Engineer: What is the target?

Analyst: It is 3-methyl-2-oxobutanoate hydroxymethyltransferase from Flavobacterium, possibly just one domain. The site spans a helix, neighbouring strands and their loops.

Engineer: The target sequence is MKKLFFVFFLVTNVIRAQEIEPKNVIENFFNGFHKKDTLALRATTHKDIVMQSVAKTKEGNKVTTESFSNFLKSIKSLPENLVFEERILDYKVQSDGLLAHVWTPYEFYVNGNLSHKGTNSFTLVKEKEQWVIIHIIDTRMR

The starting 65-residue minibinder is DDDDADLDPEVVEFMREQKAKNGLSDEAYQAMKKIVKENKDKISPGFLMIFTDSLAQELKKLEAQ

Modelled complex:
């Protein structure tokens, strides 16, 4: 009986819940994005997510804010044959266990042709043992 | 051009860049602008530039026919 209980104890300790790290959440976000999979995108994001962009204009830098629902609607409004890829050049991750930041320089391709470049800044929070994105702000440079 | 007043200036600048990049005729450029304006309320400005990029590539193919 002790040997059988010891084997059960070892097996249960190996089958611990796996936590998806901040980088993996961002990878899942981009996979959903490229597939235009709105359910996958929602699964990686906090309900109160804020999405922003910074663009250089003739009048200076302009910050825009877009609701997550409008982001998803825009993706669904694109032609089905339009293929885009946000190619991530690096993942720079910082975390204290409750808050995480991921810095991602990127190149954006449309139908296999380079469209623009920039950087994403992702803020994630840990909620019920799950990292979720609560803020995205990007730059766009052509 | 007053026709551009309905569009975000960044989108207008991007359309002009796409015209030059893809060698579009004035006719193709006007067709591109019309289609972009027809979609500006369905698609956010950031995605509208992605849409415009794809559209410019398609117009280039059609003009090469």

What lines the site?

Analyst: The target offers hydrophobic F33, F71, L78, L82 and F108, alongside charged E66, D138, R140 and R142. Every structure and binding effect here is a computational prediction, not a measurement.

Engineer: Each mutant builds on the template, our best binder so far. Binder S44 hydrogen-bonds to target E66 and S74. Can I order S to T at position 44 without losing binding?

Analyst: No, predicted binding drops sharply. The binder relocates, with T44 against target Q18, E127 and Q130. The extra methyl may not fit the original loop contact.

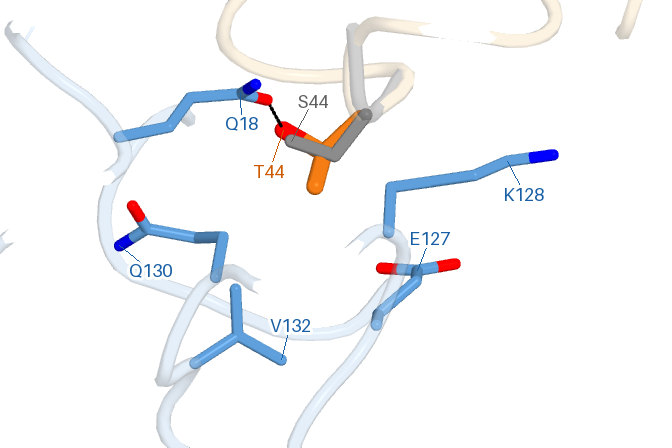
S to T at position 44 near target Q18, E127 and Q130, with the old side chain gray, the new orange and target residues blue. Here and below, any dashes link polar atoms that lie close in one sampled model; the text goes by what most predictions agree on, which may be fewer bonds.

Engineer: Does E to Q at position 10 with I to V at position 43 improve or spoil binding? The originals graze target A55 and R142, and S74, S77 and L78, respectively.

Analyst: The pair is predicted to spoil it badly. No reliable binding mode emerges, which such faint contacts don't explain.

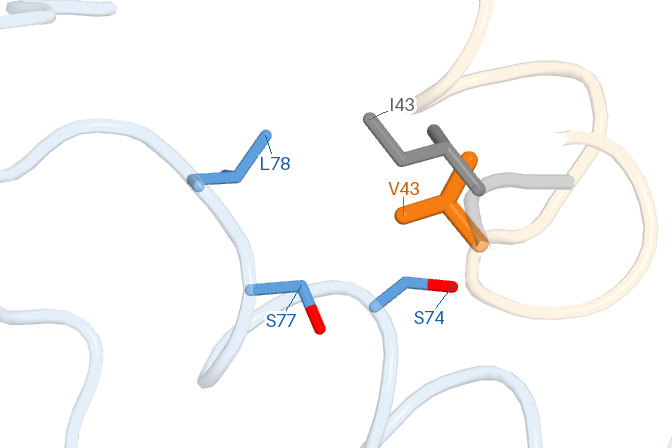
I to V at position 43, with target S74, S77 and L78.

Engineer: Tell me what E to I at position 13 plus F to Y at position 47 does. E13 brushes target K58 and R142; F47 nestles among F33, F71, S74, I75 and L78.

Analyst: It lowers predicted affinity. The binder docks elsewhere, Y47 meeting target A43 and Q130, and I13 nothing consistently. Burying a hydroxyl may be costly, though either mutation could be responsible.

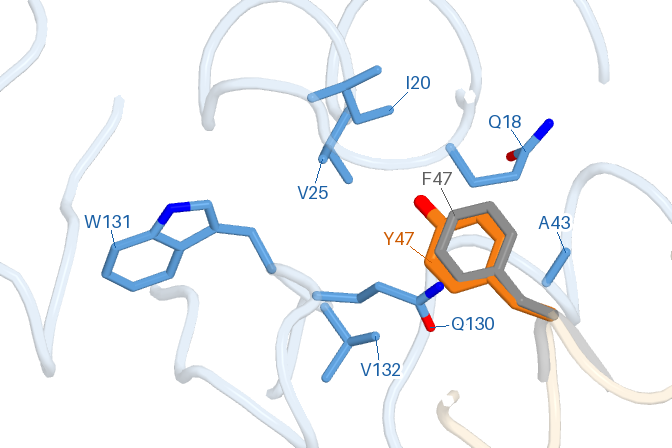
F to Y at position 47, with target A43 and Q130.

Engineer: Binder E17 forms a salt bridge with target R142. How does E to D at position 17 compare?

Analyst: It outperforms the template in prediction and replaces it. The bridge persists, while binder E10 and M49 engage target R140 and G46 lets go of it. The shorter acid may seat the helix differently.

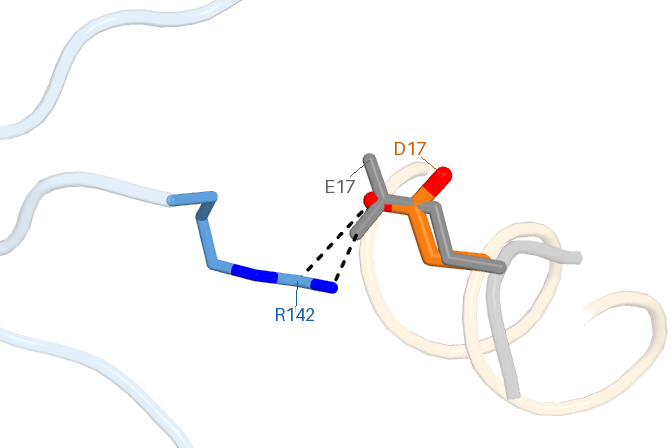
E to D at position 17, with target R142.

Engineer: Binder K21 hydrogen-bonds to target L114's backbone. Is K to Q at position 21 safe to order?

Analyst: No, binding is expected to drop. Q21 finds no lasting partner, and binder E10 loses its bridge to target R140. Those losses may contribute together.

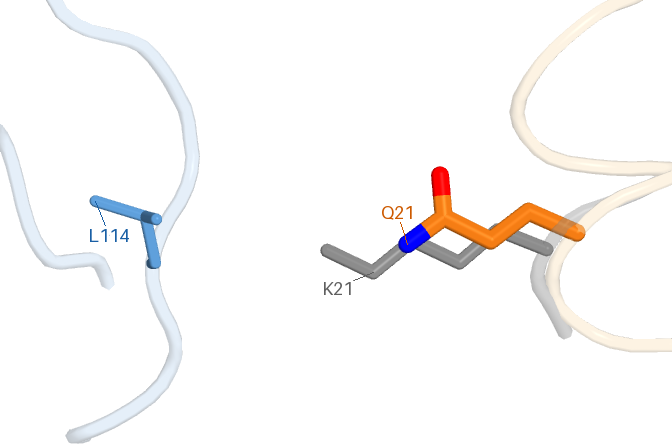
K to Q at position 21, with target L114.

Engineer: Binder F14 rests on target R142. Does F to H at position 14 help or hurt?

Analyst: Neither, in the prediction, so the template stays. H14 hydrogen-bonds to that arginine, perhaps an even trade for the packing.

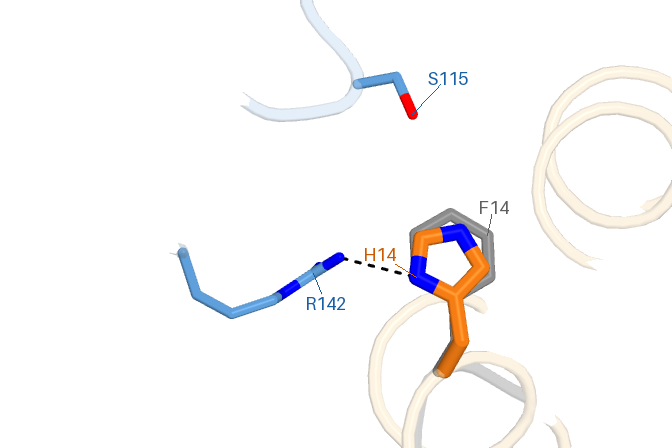
F to H at position 14, with target S115 and R142.

Engineer: Tell me about D to E at position 17 with I to Y at position 43. D17 pairs with target R142, and I43 now leans on S77.

Analyst: Predicted affinity falls steeply, with no dependable placement. Undoing the earlier gain may contribute, but the effects can't be separated.

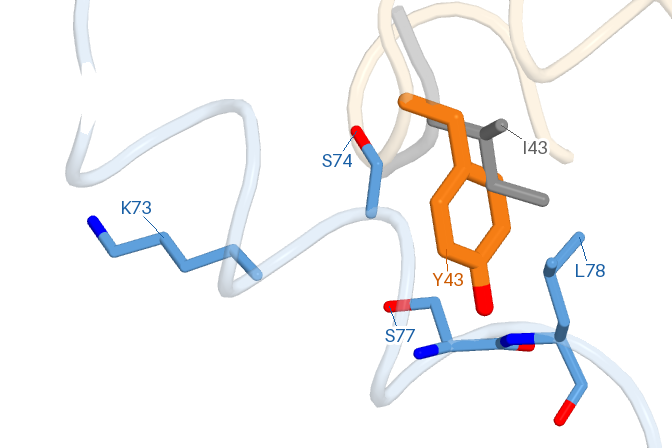
I to Y at position 43, with target S74, S77 and L78.

Engineer: How does F to V at position 47 with M to I at position 49 compare? F47 occupies the target's hydrophobic patch, and M49 lies against R140.

Analyst: It beats the template computationally, and both carry forward. V47 keeps target F71, S74 and L78, while I49 only skims H116 and R140. Binder P9 reaches target T57, and F51 shifts from P79 to L78, suggesting a subtle reseating.

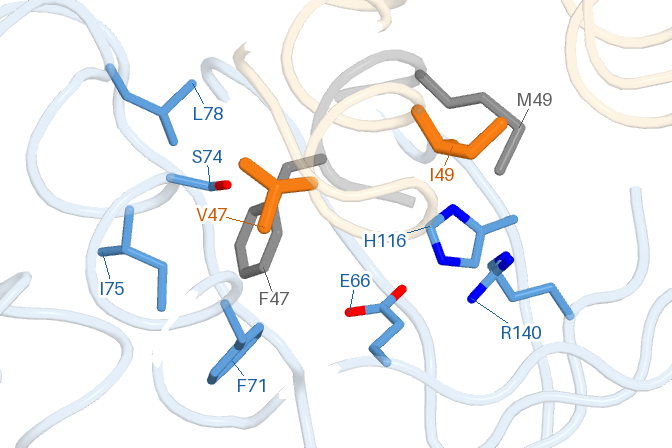
F to V at position 47 and M to I at position 49, with target F71, L78 and R140.

Engineer: Can I safely order P to R at position 9, P to D at position 45, V to Y at position 47 and I to L at position 49? The prolines touch target T57 and E66, respectively; V47 and I49 sit as just described.

Analyst: No, modelled binding weakens. The binder moves, putting Y47 on target Q18 and Q130, D45 unfavorably near E127 and L49 faintly by L39 and R42; R9 has no regular partner. Both Y47 mutants relocate, making tyrosine a suspect.

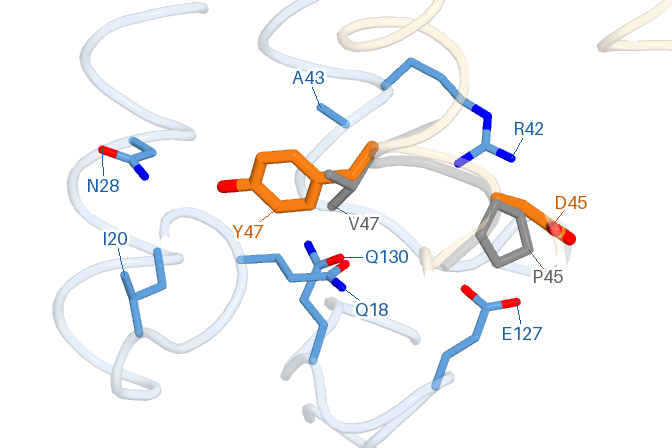
V to Y at position 47 and P to D at position 45, with target Q18, E127 and Q130.

Engineer: Does E to D at position 10 with K to F at position 21 improve or spoil things? E10 contacts target A55 and bridges to R140; K21 holds L114's backbone.

Analyst: Predicted binding suffers greatly. The binder slides, D10 pairing with target K62 and F21 lying on R142. New partners may be pulling the helix out of register.

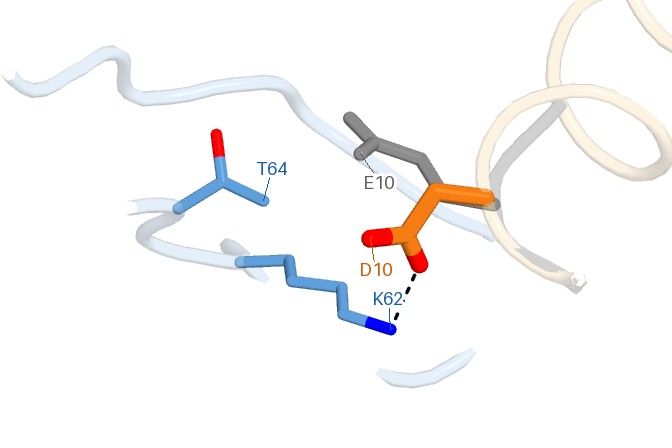
E to D at position 10, with target K62 and T64.

Engineer: Tell me what K to R at position 21 plus G to K at position 46 does. K21 bonds to target L114, and G46's backbone to E66.

Analyst: Computed affinity is essentially unchanged, and so is the template. R21 bonds to the backbones of target L114 and S115. K46 keeps the E66 bond, touches M51 and F71 and bridges to D138, but nearby R140 may repel it enough to cancel any gain.

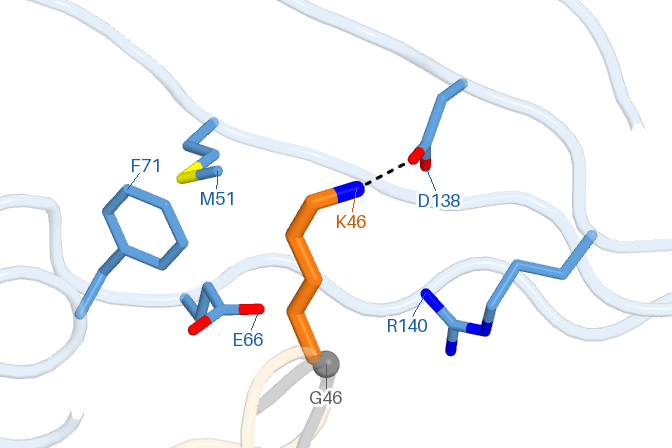
G to K at position 46, with target E66, D138 and R140.

Engineer: How does E to G at position 10 with K to I at position 21 compare? Again the originals contact target A55 and R140, and L114.

Analyst: It closely matches the template in prediction, without replacing it. G10 is barely in contact and I21 is unpartnered, while binder D8 switches from target K62 to T64. Neither original contact seems indispensable, so losing the L114 bond can't fully explain the Q21 result.

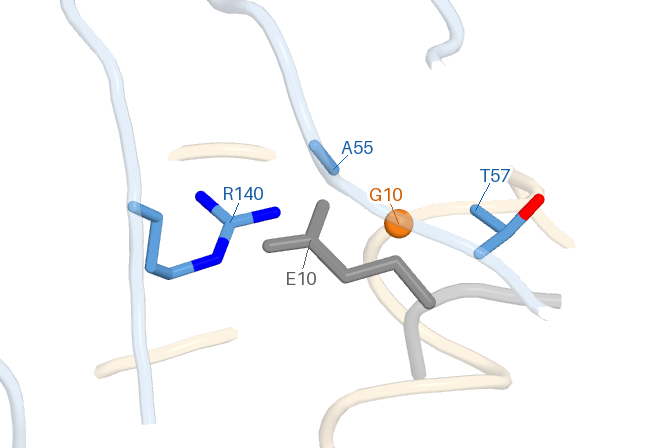
E to G at position 10, with target A55, T57 and R140.

Engineer: S44 still bonds to target E66 and S74. Can I order S to T at position 44 on this template?

Analyst: No, expected binding plunges. T44 again ends up by target E127 and Q130, strengthening the inference that branching fits poorly here.

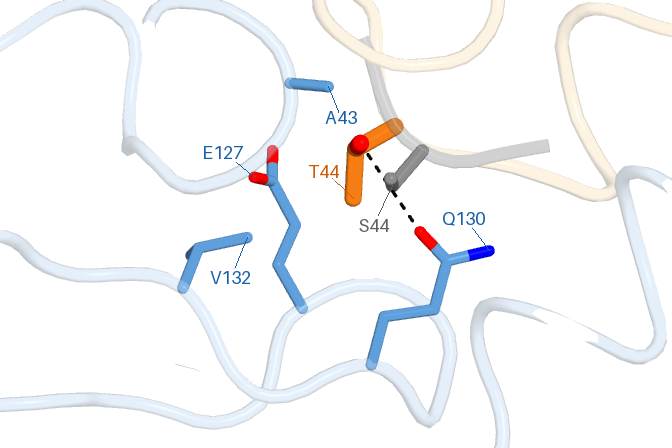
S to T at position 44, with target E127 and Q130.

Engineer: Binder I50 sits against target L82, F84 and F108. Does I to V at position 50 help or hurt?

Analyst: The prediction says neither, and I50 stays. Valine reaches the same partners, so the missing carbon seems dispensable.

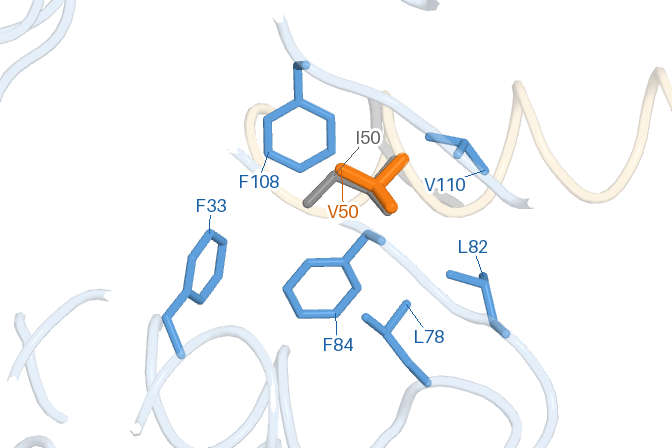
I to V at position 50, with target L82, F84 and F108.

Engineer: Tell me what E to K at position 13 with S to T at position 54 does. E13 now contacts target T57 and K58 and bridges to R142; S54 touches L82 and bonds to N111.

Analyst: It lowers predicted affinity drastically, leaving no trustworthy complex. Lysine could repel target K58 and R142, or threonine could crowd L82.

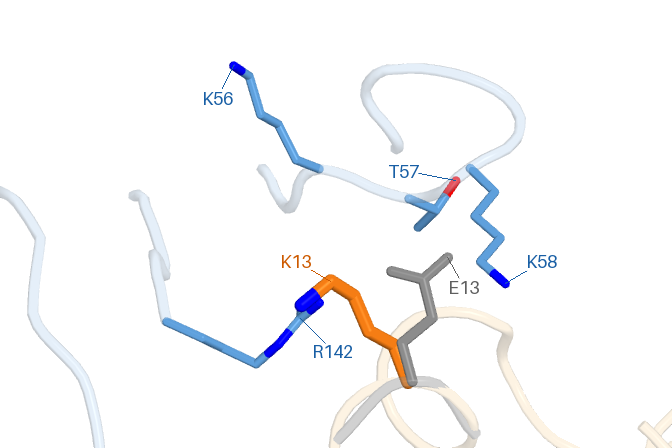
E to K at position 13, with target T57, K58 and R142.

Engineer: How does D to E at position 17 with V to F at position 47 compare? D17 pairs with target R142; V47 touches F71, S74 and L78.

Analyst: It is predicted to be about level, so the template stands. E17 keeps the bridge, and F47 covers target F33, F71, S74 and I75. This mutant differs from the start only by I49, suggesting that residue helps, though its contacts don't show why.

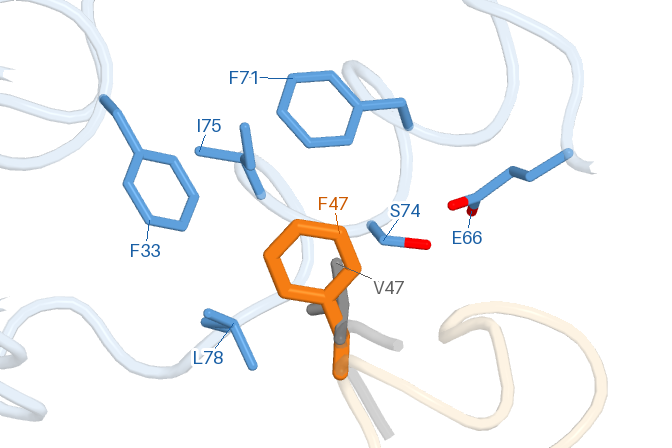
V to F at position 47, with target F33, F71 and I75.

Engineer: Can I order D to N at position 8, P to I at position 9, E to R at position 10 and I to Y at position 43? D8 bridges to target K62, P9 touches T57, E10 contacts A55 and R140, and I43 grazes S74 and S77.

Analyst: Yes, predicted binding improves, and all four are kept. N8 merely brushes target T64, and I9 stays on T57. R10 bonds to S53 and bridges to E66 and D138, while binder D17 adds target R140. Y43 covers S74, S77 and L78 and bonds to S77's backbone. Charge pairing and broader packing may both help, but no mutation is isolated.

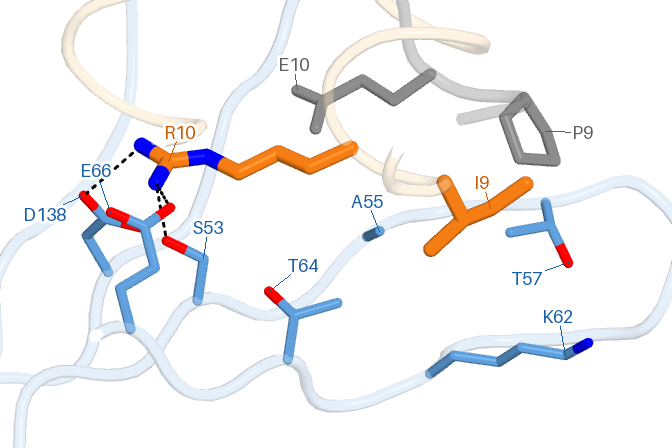
E to R at position 10 and P to I at position 9, with target S53, T57, E66 and D138.

Engineer: Which design is best overall?

Analyst: That mutant, with a confidently modelled interface and far better predicted binding than the start: DDDDADLNIRVVEFMRDQKAKNGLSDEAYQAMKKIVKENKDKYSPGVLIIFTDSLAQELKKLEAQ

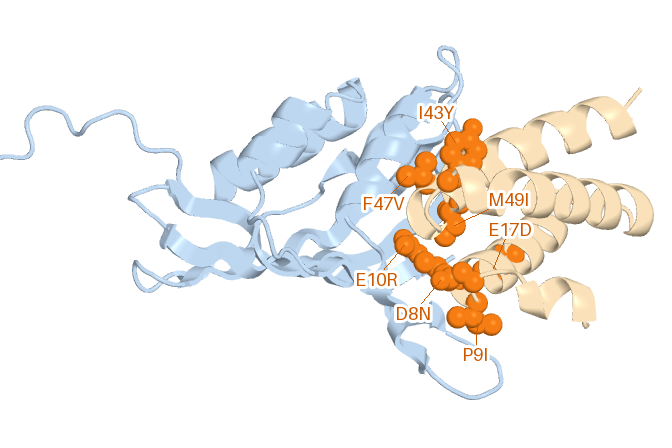
The final complex, with the target pale blue, the binder pale orange and side chains differing from the start as orange spheres.

Engineer: What does this target want from a binder?

Analyst: The predictions favor hydrophobic side chains at binder positions 47 and 50, facing target F71, L78, L82 and F108; valine suffices at either. They favor serine at 44 beside target S74, and an acid at 17 for R140 and R142. The best design adds isoleucine at 9 and 49, arginine at 10 toward target E66 and D138, and tyrosine at 43, whose value seems to depend on context. It keeps binder K21, D53, S54 and Q57 hydrogen-bonding along target V110 to S115. The predictions disfavor threonine at 44 and glutamine at 21 and, less certainly because they came with other mutations, tyrosine at 47 and lysine at 13.